# Redesigning a minibinder for a pithovirus cupin domain protein

The target is a cupin domain protein from pithoviruses.

Target sequence: MDTTDLVLDLNQSALRNEAYRHAIITTSKTQLVLMTLKLAEDIGKEIHQEDQFIYIVQGKGTAKLWLKTKNGKEIENTYNIYPGISITIPSGTWHNIINSGDIKMKLYTIYSPPEHDEDTYQETKPG

Starting binder sequence: QSIIARGQQALARLKSVRMQQYQTRRALKLARRNGQDSAAIEARLAQVAAEKARVRQRNEQLVAQLKQAIAEETDPDKERQMHMLLSGLQ

A model of the two together, with the target as the first chain:
């Protein structure tokens, strides 16, 4: 019996997750990661080569995307996020996700191609 | 050789080792599903995991150098490239 489950209830997996970051499926081109943000916690402003998709399962907060204007300048755009919101982050886009609600934020994210080691498990946000 | 070029090479090596790890784990799953002896595959997986750890350890100094270079960089395009390398190298 194969203990790896390529077909899973992603919403329930995200709700059950208590780790800050837990990579649960990694293929050659796709990585599925669960995240939980504590109250007032953010992922932190970051930029990476991988495309990233984020889906909010529980909680409320703010997504920030720094997007280029027609003049080439990057301007911070702020969006309210809540369950059912998706955020698509193209390669090379500065971004942050912030839990500004009153409960833990539960989300899943997909990197293409994989960004983290396939065995990544971070119980709390690293340093 | 520039810090950006060194970062690119290090990231490519790390990604290569990650691909080897993925491929070896896939082979292990297949062997176990088919009831085959998996001892050699398990040994290779341990070797790949050890290699990944060595690559990450060698990259620690480069990560520190990238952070310093970011703090000193005035060209926004180069600064952006260094941030993306840093993210991939962790």

None of these binders has been made or tested, so every structure and binding effect described here is a prediction.

## Step 1: Positions 80 and 84

Changing the binder's arginine 80 to methionine and methionine 84 to leucine is predicted to be harmful. In the third helix, Arg80 forms a salt bridge with the target's Glu74 and a hydrogen bond to its Gly92 backbone. Methionine can make neither. Leu84 keeps its predecessor's contacts with target residues Ile47, His48 and Gln49, so position 80 is the likelier cause.

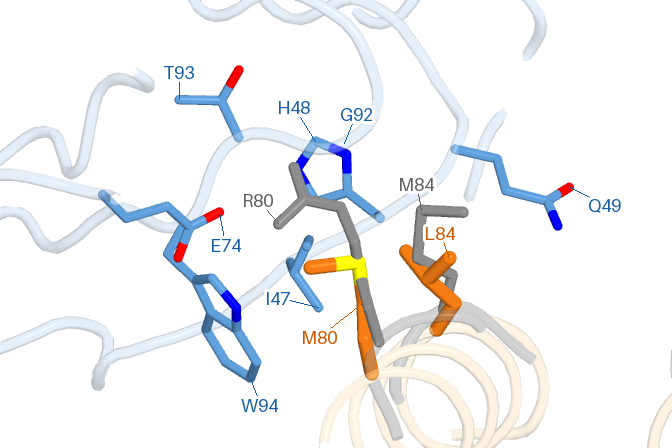
Arginine 80 to methionine and methionine 84 to leucine near Ile47, Gln49 and Glu74, with old side chains gray, new ones orange and target residues blue. The close-ups each come from a single predicted structure, whose polar contacts are dashed; the text goes by what most predictions agree on, which may be fewer bonds.

## Step 2: Positions 15 and 25

With lysine 15 to arginine and arginine 25 to tyrosine, both in the first helix, computed binding goes down. Arg15 preserves the bonds to the target's Gln49 and Glu50. Tyr25, however, trades salt bridges with the target's Glu118 and Asp119 for contact with its Met1, apparently a poor exchange.

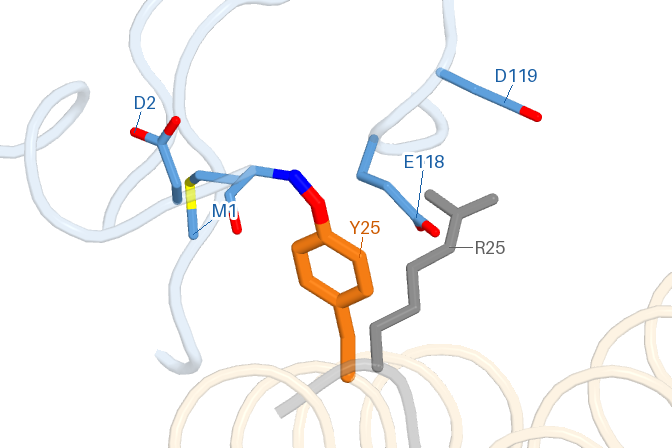
Arginine 25 to tyrosine, with the target's Met1, Glu118 and Asp119.

## Step 3: Positions 18, 25, 83 and 87

Arginine 18 to valine, arginine 25 to leucine, histidine 83 to glycine and serine 87 to alanine are together expected to reduce affinity sharply. No reliable complex emerges. The arginines had paired with the target's acidic Asp117, Glu118 and Asp119, His83 had rested against its Ile47 and Trp94, and Ser87 had hydrogen-bonded to its Glu115. Any of these losses could matter.

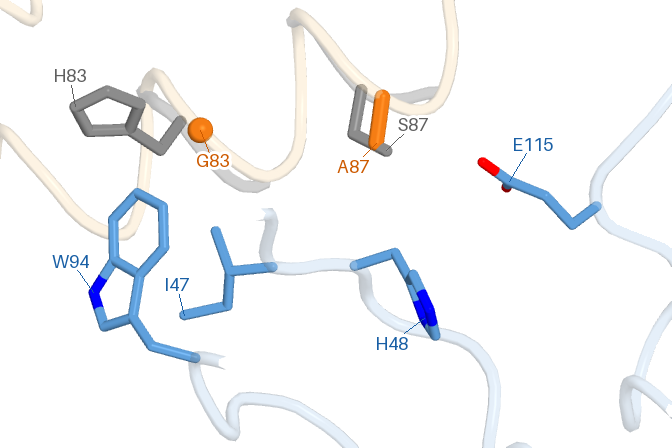
Histidine 83 to glycine and serine 87 to alanine, with the target's Ile47, Trp94 and Glu115.

## Step 4: Positions 52 and 85

Predicted binding is weaker after lysine 52 to glutamate and leucine 85 to methionine. The binder's placement becomes uncertain, but charge repulsion is a plausible cause: Lys52, in the second helix, had bridged the target's Asp117 and Asp119. Leu85 only grazed the target.

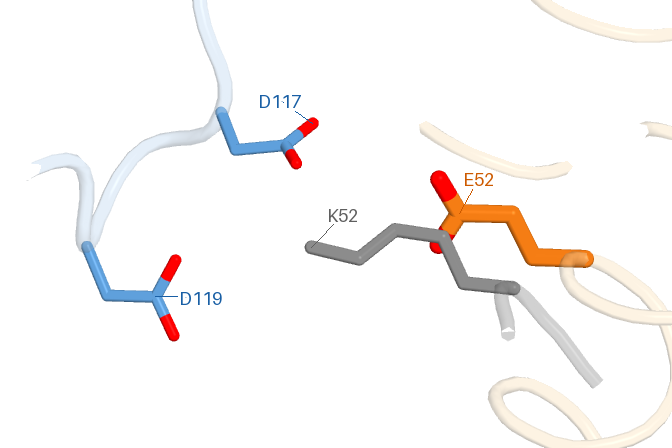
Lysine 52 to glutamate, with the target's Asp117 and Asp119.

## Step 5: Positions 18, 25, 80 and 83

Arginine 18 to asparagine, arginine 25 to asparagine, arginine 80 to serine and histidine 83 to leucine are predicted to diminish binding greatly. There is no trustworthy structure to inspect, though short, neutral side chains cannot reproduce the arginines' salt bridges.

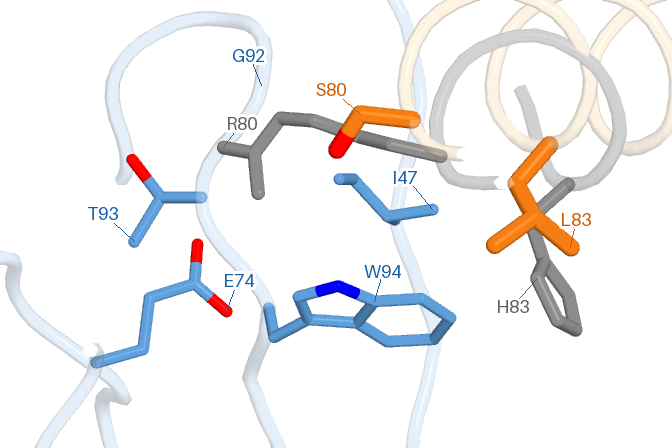
Arginine 80 to serine and histidine 83 to leucine, with the target's Ile47, Glu74 and Trp94.

## Step 6: Positions 19 and 56

Methionine 19 to glutamate and arginine 56 to lysine are predicted to be helpful, and this design becomes the baseline. Where Met19 simply leaned on the target's Ser28, Glu19 makes a hydrogen bond, which may suit that small polar residue better. Lys56 maintains the salt bridge to the target's Asp117. Either replacement could be responsible.

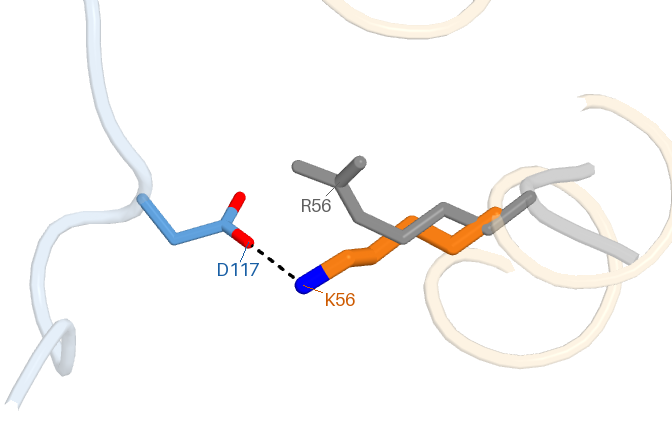
Arginine 56 to lysine, with the target's Asp117.

## Step 7: Positions 22 and 52

Computed binding goes up with tyrosine 22 to valine and lysine 52 to arginine, and both are carried forward. The smaller Val22 still meets the target's Thr26 and Thr27, leaving Ser28 and touching Glu118. In the baseline, Lys52 paired only with the target's Asp117, whereas arginine's broad charged tip also engages Asp119. These gains seem to outweigh the loss of the binder's Glu19 hydrogen bond.

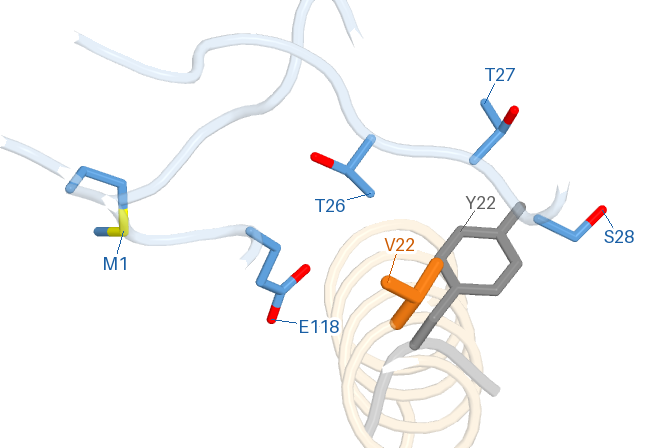
Tyrosine 22 to valine, with the target's Thr26, Thr27, Ser28 and Glu118.

## Step 8: Positions 19 and 52

Glutamate 19 to glutamine with arginine 52 to glutamate is predicted to be very harmful. Position 19 only brushes the target's Ser28 either way. Glu52 exchanges salt bridges for a negative charge beside the target's Asp117, the probable cause. The binder's Arg18 also loses its hydrogen bond to the target's Glu115 backbone.

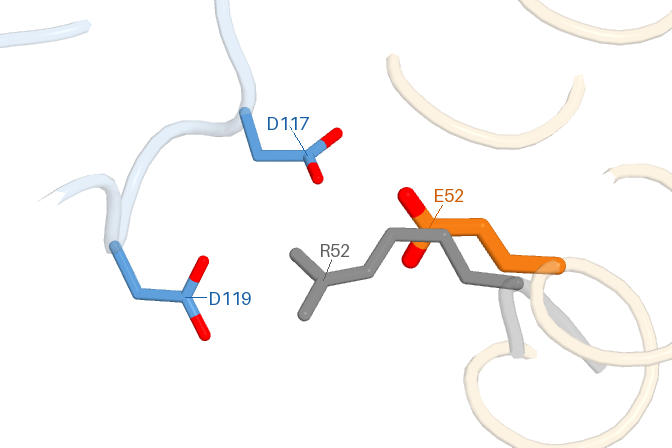
Arginine 52 to glutamate, with the target's Asp117 and Asp119.

## Step 9: Positions 21 and 80

Glutamine 21 to leucine and arginine 80 to tyrosine are expected to reduce affinity. Leu21 has less contact with the target's Glu118. Tyr80 lies against the target's Ile47 and Gly92 but gives up the Glu74 salt bridge and the backbone hydrogen bond. Removing a positive charge near the target's Lys68 does not appear to compensate.

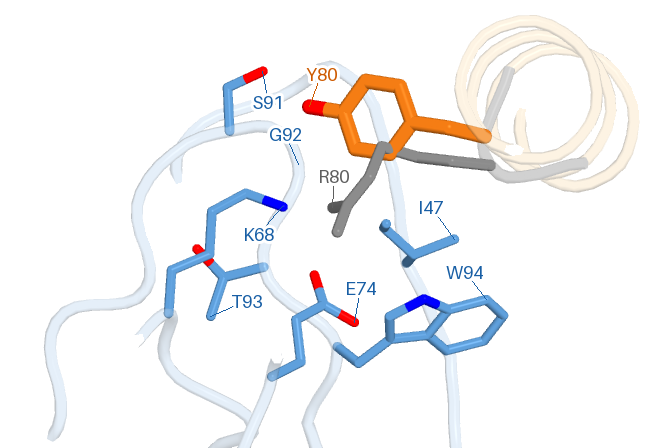
Arginine 80 to tyrosine, with the target's Ile47, Lys68, Glu74 and Gly92.

## Step 10: Positions 29, 49, 63 and 76

Lysine 29 to valine, alanine 49 to isoleucine, valine 63 to lysine and proline 76 to glutamate are predicted to boost binding, giving a new baseline. Lys29 only skimmed the target's Thr4 and Asp5, while Val29 finds a hydrophobic partner in its Met1. The binder's Gln21 also gains a hydrogen bond to the target's Asp119. The other replacements make no lasting contact, so any contribution from them is probably indirect.

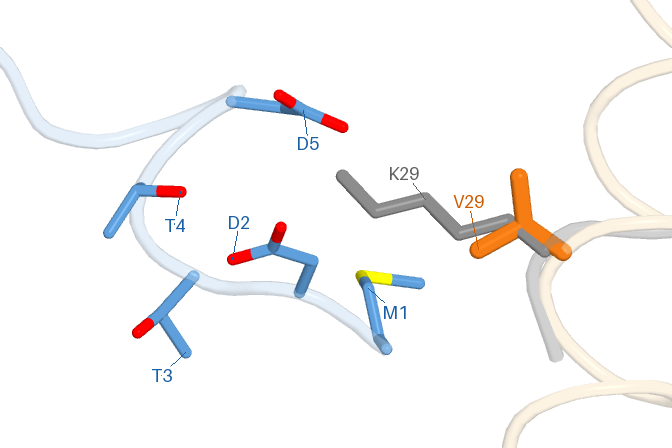
Lysine 29 to valine, with the target's Met1, Thr4 and Asp5.

## Step 11: Positions 29, 52, 56 and 87

Predicted binding is much weaker with valine 29 to isoleucine, arginine 52 to glutamine, lysine 56 to methionine and serine 87 to alanine. The complex cannot be placed reliably. Neutralizing positions 52 and 56, both partners of the target's Asp117, is a likely cause, though Ala87 also lacks the hydroxyl that bonded to the target's Glu115.

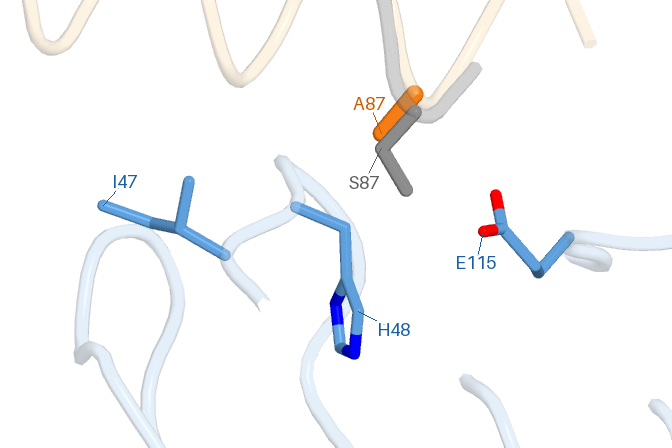
Serine 87 to alanine, with the target's Ile47, His48 and Glu115.

## Step 12: Positions 52 and 84

After arginine 52 to leucine and methionine 84 to alanine, computed binding goes down steeply. Leu52 hardly reaches the target's Asp117 and offers it no charge. Ala84 retains contact with the target's His48 but seems too short for Ile47 and Gln49. Both halves of the interface thus lose contacts.

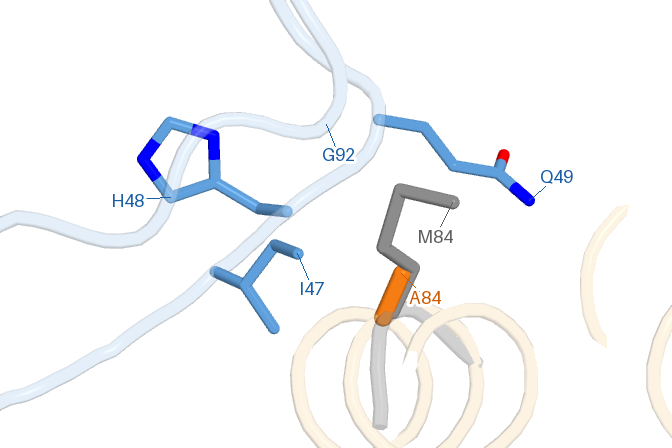
Methionine 84 to alanine, with the target's Ile47, His48 and Gln49.

## Step 13: Positions 11, 18, 76 and 80

Leucine 11 to phenylalanine, arginine 18 to histidine, glutamate 76 to lysine and arginine 80 to lysine are expected to reduce affinity substantially. Phe11 gains contact with the target's Gln49, Lys76 stays clear, and Lys80 preserves the bonds to the target's Glu74 and Gly92. Suspicion falls on His18, which bonds to the target's Glu118 backbone but loses the Asp117 salt bridge. The binder's Gln21 and Arg52 also let go of the target's Asp119.

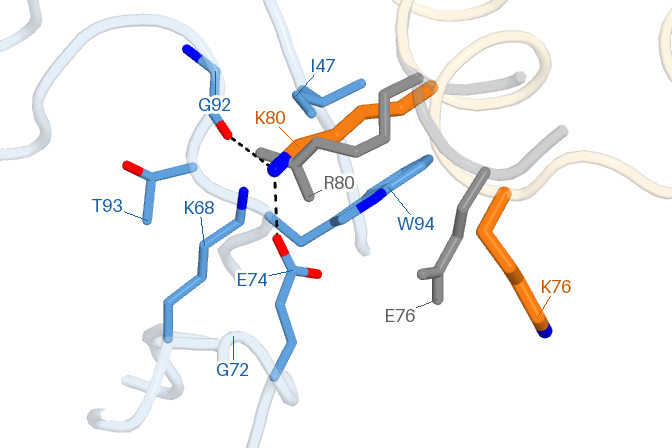
Arginine 80 to lysine and glutamate 76 to lysine, with the target's Lys68, Glu74 and Gly92.

## Step 14: Positions 21, 33, 56 and 84

The combination of glutamine 21 to lysine, arginine 33 to lysine, lysine 56 to aspartate and methionine 84 to asparagine is predicted to be very harmful. No dependable arrangement is found. Asp56 would likely repel the target's Asp117, and polar Asn84 may be a poor neighbor for its Ile47.

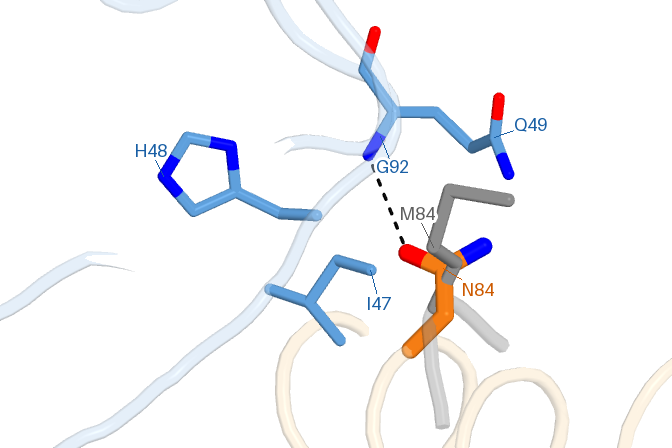
Methionine 84 to asparagine, with the target's Ile47, His48 and Gln49.

## Step 15: Positions 52 and 83

Arginine 52 to lysine and histidine 83 to glutamate are predicted to diminish binding. Lys52 keeps the salt bridges to the target's Asp117 and Asp119. That points tentatively to Glu83, which still touches the target's Trp94 but no longer its Ile47. The binder's Arg18 also slips off the target's His116.

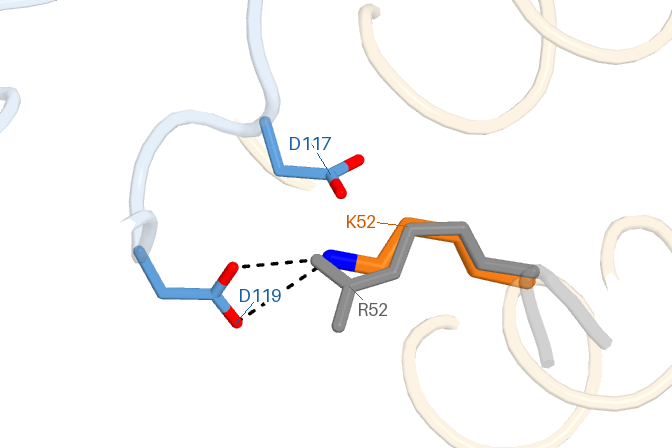
Arginine 52 to lysine, with the target's Asp117 and Asp119.

## Step 16: Positions 26 and 56

With arginine 26 to lysine and lysine 56 to glutamate, predicted binding is far weaker. The binder's Arg26 was marginal to the interface, so the charge reversal probably matters more. Glu56 loses the salt bridge to the target's Asp117, and the binder's Arg18 loses its hold on the neighboring Glu115 and His116.

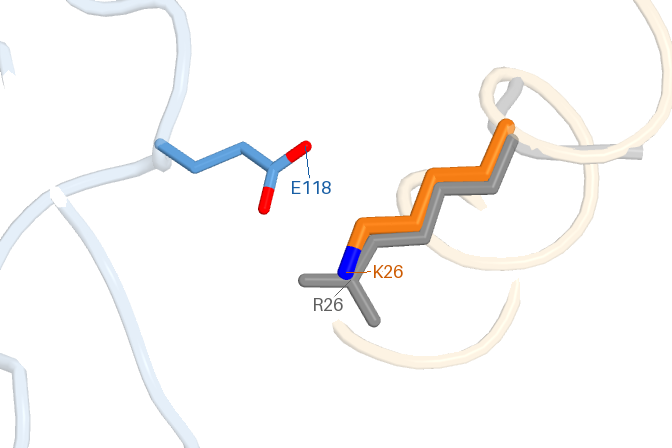
Arginine 26 to lysine near the target's Glu118, with the old binder laid onto the new pose.

## Step 17: Positions 11, 33, 84 and 85

Computed binding goes down markedly with leucine 11 to alanine, arginine 33 to isoleucine, methionine 84 to glutamate and leucine 85 to glycine. The resulting complex is too uncertain to read. Of the original residues, only Met84 made substantial contact, and glutamate would put a charge by the target's Ile47. Gly85 might also loosen the helix.

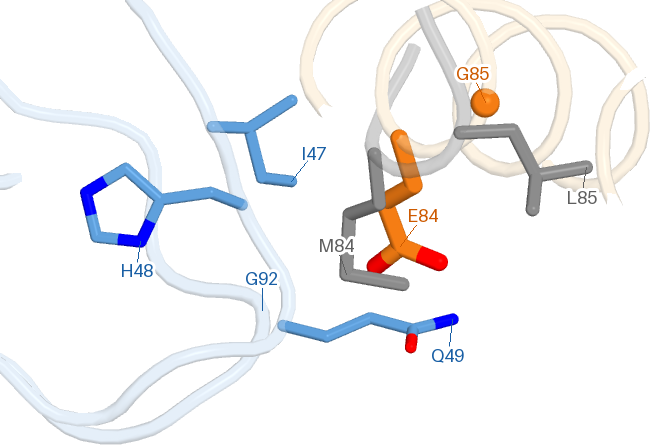
Methionine 84 to glutamate and leucine 85 to glycine, with the target's Ile47, His48 and Gln49.

## Step 18: Positions 21 and 83

Glutamine 21 to arginine and histidine 83 to leucine are expected to reduce affinity greatly, even though Arg21 forms salt bridges with the target's Glu118 and Asp119. As in step 15, position 83 keeps the target's Trp94 but loses Ile47, and the binder's Arg18 leaves the target's His116. These changes do not fully explain so large a drop.

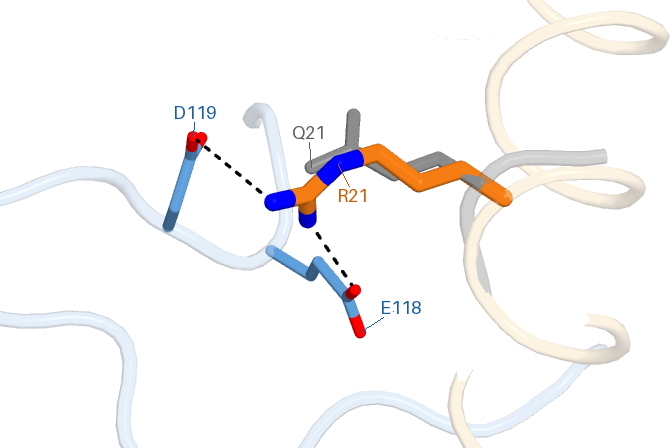
Glutamine 21 to arginine, with the target's Glu118 and Asp119.

## What this target wants

The best design is the baseline from step 10, which includes the replacements from steps 6 and 7. Its modelled interface is confident, and its predicted binding is much stronger than the starting binder's.

Final binder sequence: QSIIARGQQALARLKSVREQQVQTRRALVLARRNGQDSAAIEARLAQVIAERARVKQRNEQLKAQLKQAIAEETDEDKERQMHMLLSGLQ

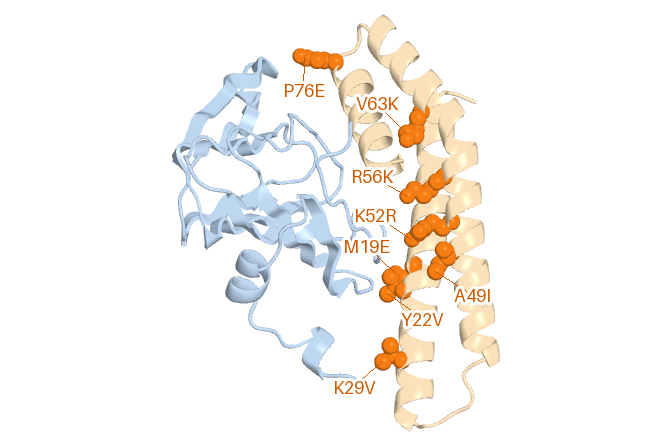
The final complex, with the target pale blue, the binder pale orange and side chains that differ from the start as orange spheres.

Every step changed several residues, so preferences at single positions are inferences. Above all, the predictions favor positive charge facing the target's acidic loop from Glu115 to Asp119. The binder's Arg18, Arg25, Arg52 and Lys56 supply it, while Gln21 and Ser87 add hydrogen bonds and Lys15 pairs with the target's Glu50.

On the third helix, they favor Arg80 for the target's Glu74 and Gly92 backbone, the His83 ring against its Ile47 and Trp94, and a long, nonpolar Met84 across its Ile47, His48 and Gln49. Compact valines at binder positions 22 and 29 appear to suit the target's Thr26, Thr27 and Met1.

The predictions argue against acidic or neutral residues at binder positions 52 and 56, removing the arginines at 18, 25 or 80, replacing His83, and small or polar residues at 84. Extra salt bridges alone, as in step 18, do not guarantee stronger predicted binding.